A binder for this site had to solve two chemical problems at once. The surface, built largely from loops, mixed tyrosine rings that invite nonpolar packing with positive and negative side chains that are costly to bury without a partner. It belonged to a bacterial tRNA/rRNA methyltransferase SpoU type domain-containing protein.

Target sequence: MQPRKIIILENIRSAYNVGNCIRTADALGWEVRLTGYSPSPVENPKVKKTSLGAEEQVQLKQFNYSTDAIQEAKRLGISVIAAEIAPEAVSLTNYKREGKQSLAIIFGNEVEGVLPQTLKAVDEVVFIPMQGVKESLNIGQSSAIIMRELR

The starting design was a helical minibinder of 94 residues: MLTEEERLERVYYRLGQLKKEVYSRGASPEESVAFFLKNFLKIIREEGAEATSESYRKGEFFGAAVVAQITGEEDLSDEEIAERFRRRLDEAAR

All structures and outcomes here were computed, with each edit judged from a model's assessment of the interface and none measured in the lab. Each variant was built on the current lead and compared with it, beginning with the starting design.

The first variant was Glu5Trp/Phe61Tyr/Asp75Gly. In the binder's first helix, Glu5 formed a salt bridge with target Lys120, while Phe61 in the third helix lay against target Arg13 and the loop residue Asp75 grazed target Lys46. Predicted binding was greatly reduced, and the model could not place the binder with confidence. The missing salt bridge may have contributed, but no single edit could be blamed.

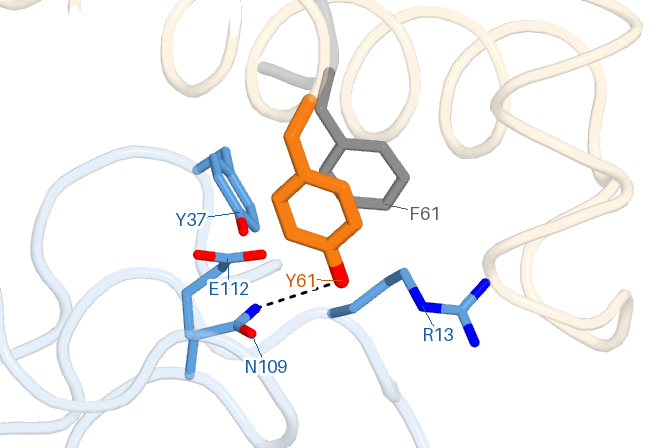
Phe61Tyr near target Arg13, Tyr37 and Glu112, with the old side chain in gray, the new one in orange and target residues in blue. Dashes in these pictures mark polar contacts in a single prediction; the text follows the consensus of the predictions, so the two can differ.

Glu5Gln/Glu9Asp/Phe62Ser altered the partner of target Lys120 along with two packing residues. Binder Glu9 rested on target Tyr65 and Gln117, and binder Phe62 covered target Gly36 and Tyr37. Computed binding fell steeply, leaving no reliable arrangement of the complex. A serine could hardly cover the same surface as a phenyl ring, though the other edits may also have mattered.

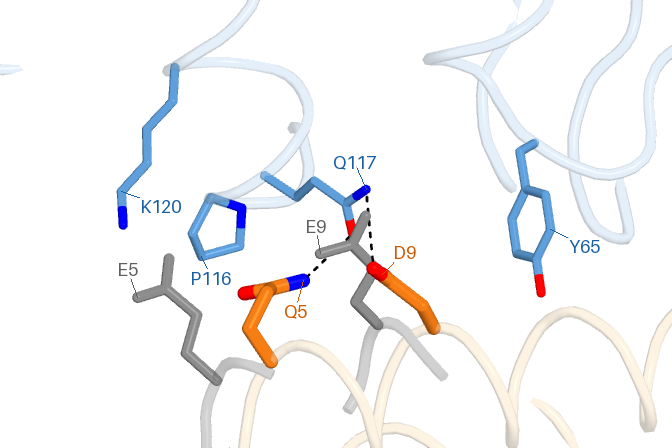
Glu5Gln and Glu9Asp beside target Tyr65, Gln117 and Lys120.

Tyr23Phe removed the hydroxyl from a first-helix ring that leaned on target Glu43. This was predicted to improve binding, and the variant became the current lead. Phenylalanine kept the contact, and binder Tyr13 gained one with target Asn64. The ring was apparently enough here, and the hydroxyl may have been a polar group with no useful partner.

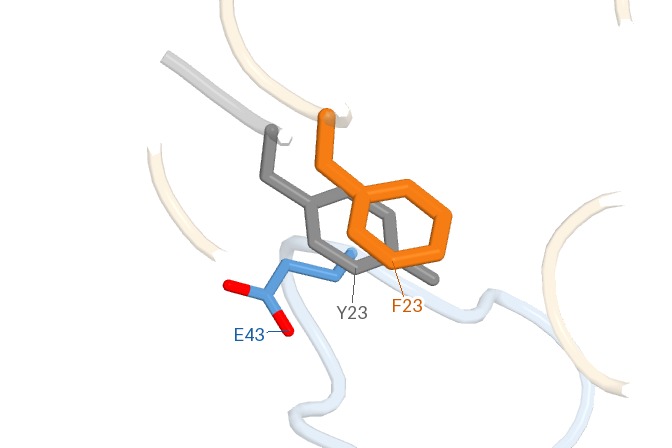
Tyr23Phe next to target Glu43.

In Leu8Phe/Glu9Gln/Asp78Thr, the original leucine brushed target Gln117, the glutamate lay on target Tyr65, and the aspartate, in the fourth helix, paired with target Arg13. Predicted binding was reduced. Phe8 reached target Leu115 and Gln9 shifted to target Gln117, while Thr78 offered the arginine a hydrogen bond in place of a salt bridge. Binder Lys58 also lost its bridge to target Glu112, so the new packing may not have repaid the lost charge pairs.

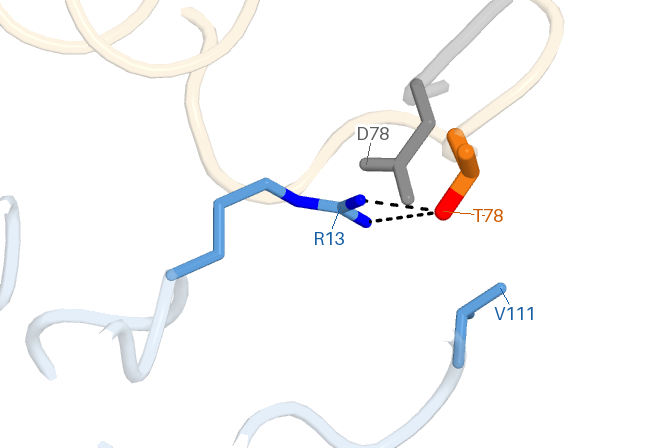
Asp78Thr with target Arg13 and Val111.

Ser77Asn changed a binder loop residue that only skimmed target Arg13. Computed binding went up, and the edit was carried forward. Asparagine made equally little contact, although binder Lys19 gained a hydrogen bond to the backbone of target Ser38. The local contacts did not explain the gain.

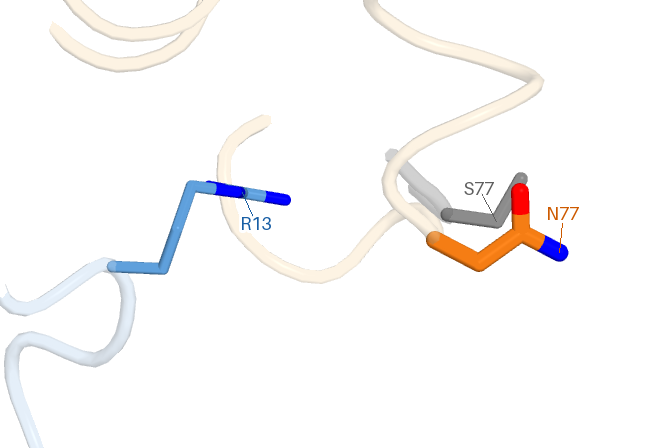
Ser77Asn beside target Arg13.

Leu8Asp/Phe23Leu/Asp78Asn replaced the leucine near target Gln117, the ring on target Glu43 and the acid paired with target Arg13. By the model, this variant was far less likely to bind, and its position on the target was uncertain. Both variants that neutralized binder Asp78 had lost ground, which suggested a role for its charge without isolating it.

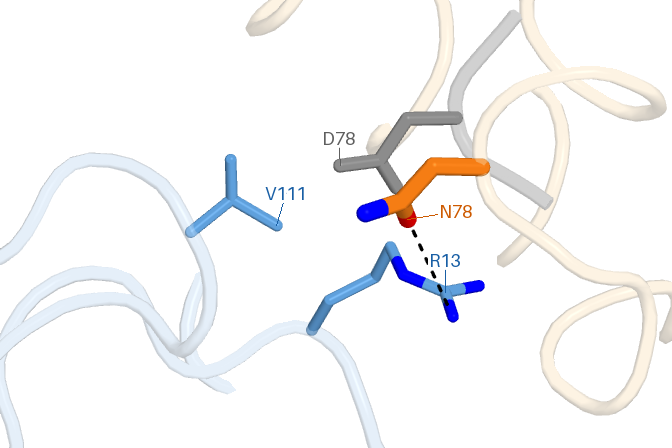
Asp78Asn with target Arg13 and Val111.

Next came Glu9Tyr/Lys19Gln/Ala65Gln. Binder Glu9 touched target Tyr65, and binder Lys19 and Ala65 both met target Tyr37. The lysine also bonded to the backbone of target Ser38 and formed a salt bridge with target Glu43. Predicted binding dropped sharply, with no dependable complex to inspect. Removing the lysine's charge or crowding the tyrosines with larger side chains could each have been responsible.

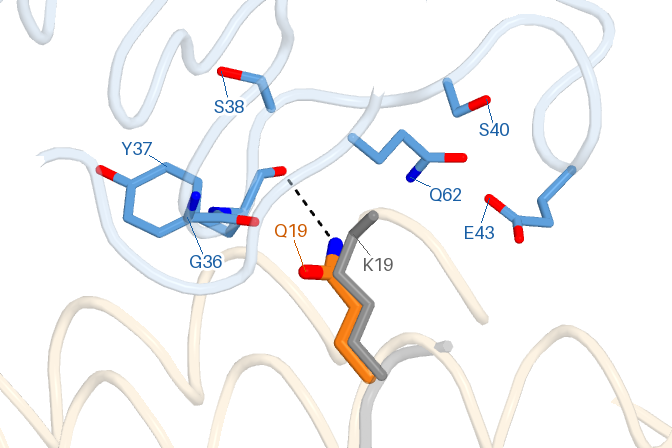
Lys19Gln among target Tyr37, Ser38 and Glu43.

Lys58Met exchanged a third-helix lysine, salt-bridged to target Glu112, for an uncharged side chain of similar length. It was predicted to impair binding severely. Methionine made only glancing contact with target Glu112 and Leu115, and binder Lys19 lost its hydrogen bond to the target backbone. Because the edit stood alone, it gave good reason to think that positive charge mattered here.

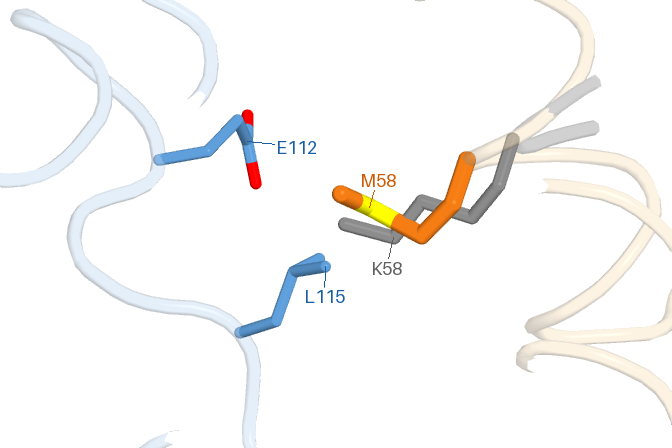
Lys58Met near target Glu112 and Leu115.

Phe62Glu put an acid in place of the ring covering target Gly36 and Tyr37. Computed binding went down a long way, and the model found no convincing placement. Glycine has no side chain, so its backbone can offer a flat seat for a ring. A carboxylate would probably cover that seat poorly and pay heavily for shedding water. A need for nonpolar bulk also fitted the earlier serine variant.

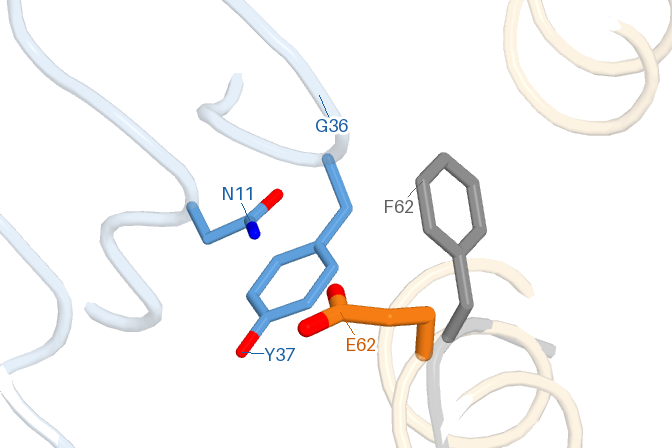
Phe62Glu, laid onto the earlier design's pose, with target Asn11, Gly36 and Tyr37.

Glu74Asp shortened a binder loop residue that had a backbone hydrogen bond with target Arg13, a hydrogen bond with target Asn44, and both packing and a salt bridge with target Lys46. Predicted binding improved, making this the current lead. Aspartate preserved all of those interactions. With one fewer rotatable bond, it may have given up less freedom to make them.

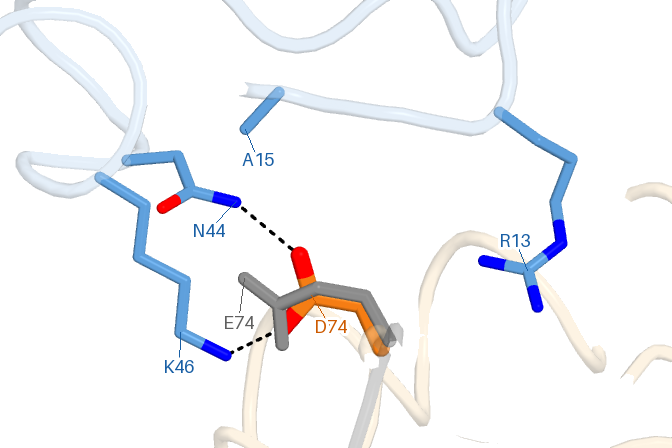
Glu74Asp among target Arg13, Asn44 and Lys46.

Gly16Leu/Lys19Asp/Ala65Leu enlarged a first-helix glycine close to target Asn64 and the alanine on target Tyr37, and reversed the charge facing target Glu43. The model rated binding much less likely and could not settle on a bound structure. Repulsion between acids and steric crowding were both plausible. As before, binder positions 19 and 65 changed together, so their effects could not be separated.

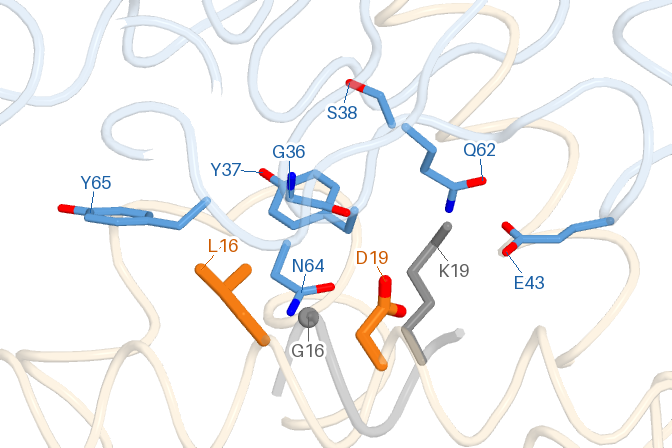
Lys19Asp and Gly16Leu, superimposed on the earlier design's pose, with target Tyr37, Glu43 and Asn64.

Val66Trp placed a bulky ring at a third-helix position that had lightly touched target Tyr37. Computed binding declined. Tryptophan scarcely reached target Glu43, while binder Lys19 lost its contacts with target Tyr37 and Ser38, and binder Lys20 came away from target Gln62. The added bulk seemed to disturb its neighbors while contributing little itself.

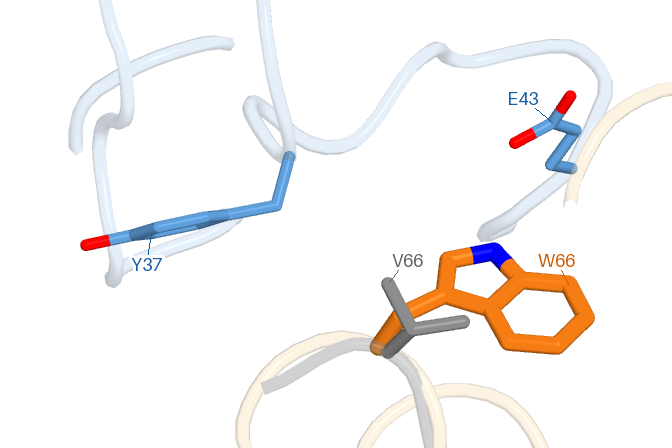
Val66Trp with target Tyr37 and Glu43.

Glu9Leu/Gln17Arg/Gln69Lys involved the glutamate on target Tyr65 and Gln117, a glutamine at the fringe of target Asn64, and another that hydrogen-bonded to the backbone of target Tyr37 and rested on target Pro39. Predicted binding was much reduced, and no trustworthy pose emerged. Lysine may have failed to replace that backbone bond, although all three edits also made the binder more positive.

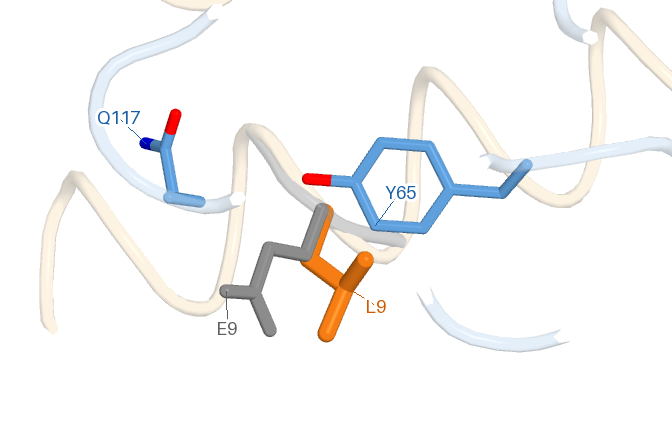
Glu9Leu, overlaid on the earlier design's pose, beside target Tyr65 and Gln117.

Ile44Met/Ala49Ser/Asp75Glu changed two binder residues with no lasting target contact, plus a loop aspartate that by then paired with target Lys46. Together they were predicted to impair binding greatly. Glu75 left the lysine for a hydrogen bond to target Ser14 and packing on target Tyr16. Binder Arg57 and Lys58 regained bridges to target Glu112 that had lapsed in the current lead, but these did not compensate. The redirected acid was one possible cause, and changes within the binder's fold were another.

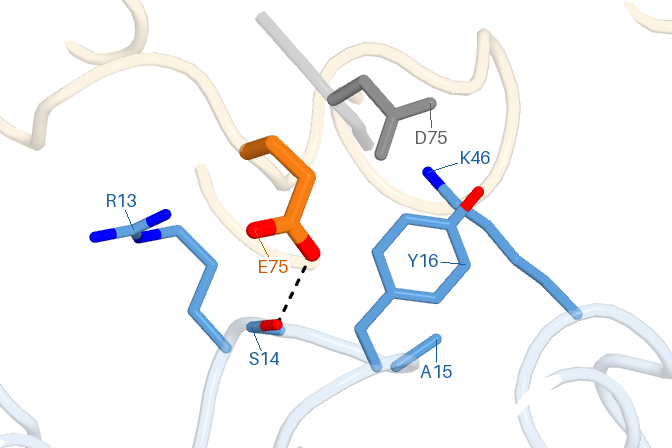
Asp75Glu near target Ser14, Tyr16 and Lys46.

Glu5Asp/Lys20Ser/Phe61Arg altered the acid paired with target Lys120, a lysine touching target Gln62 and Asn64, and the ring on target Arg13 and Tyr37. Computed binding rose, and all three edits were kept. Asp5 retained the salt bridge, Ser20 made little contact, and Arg61 lay against target Glu112 and paired with its charge. Binder Lys58 bridged to that glutamate too, though binder Glu54 brought a like charge close. Stronger pairing around target Glu112 was a reasonable explanation, but the arginine was never tried alone.

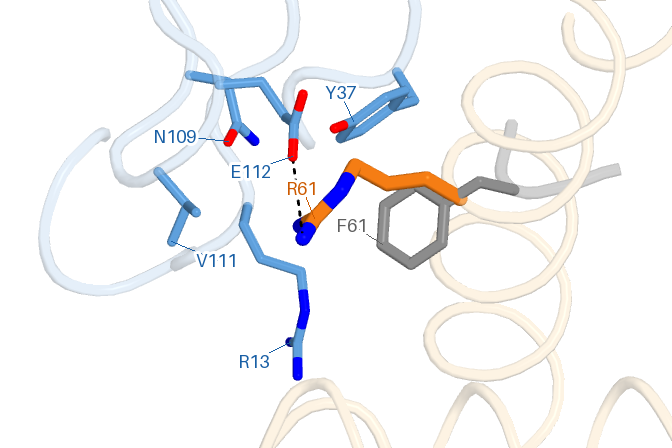
Phe61Arg with target Arg13, Tyr37 and Glu112.

The best design overall carried Glu5Asp/Lys20Ser/Tyr23Phe/Phe61Arg/Glu74Asp/Ser77Asn. Its predicted binding was far better than the starting design's, and its interface was modelled with confidence.

Final sequence: MLTEDERLERVYYRLGQLKSEVFSRGASPEESVAFFLKNFLKIIREEGAEATSESYRKGERFGAAVVAQITGEDDLNDEEIAERFRRRLDEAAR

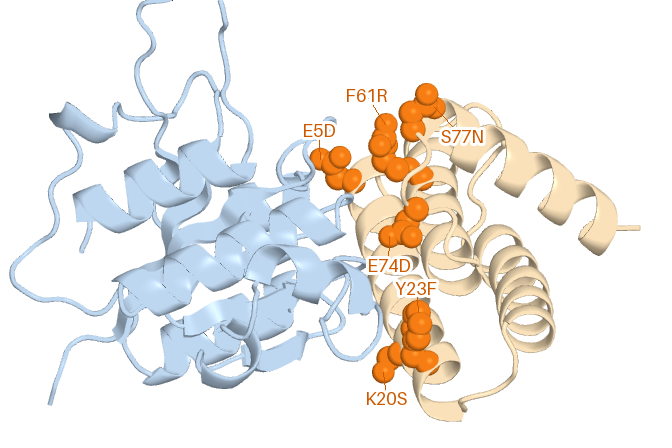
The final complex, with the target in pale blue, the binder in pale orange and side chains that differ from the start as orange spheres.

Taken together, the predictions favored a compact packing patch surrounded by matched charges. Around target Tyr37, that meant an aromatic ring at binder position 62, supported by a small Ala65 and a hydrogen-bonding Gln69. In the first helix, binder Glu9, Tyr12 and Tyr13 covered target Tyr65, and phenylalanine was preferred to tyrosine at position 23. The favored binder presented positive side chains at 57, 58 and 61 to target Glu112 and at 19 to target Glu43. It also offered short acids at 5 to target Lys120, at 74 and 75 to target Lys46, and at 78 to target Arg13.

Single edits gave the clearest predicted warnings: avoid an acid at binder position 62, a neutral replacement such as methionine at 58, and tryptophan's bulk at 66. The combined edits argued more tentatively against removing the charges at 19 and 78 or enlarging the alanine at 65.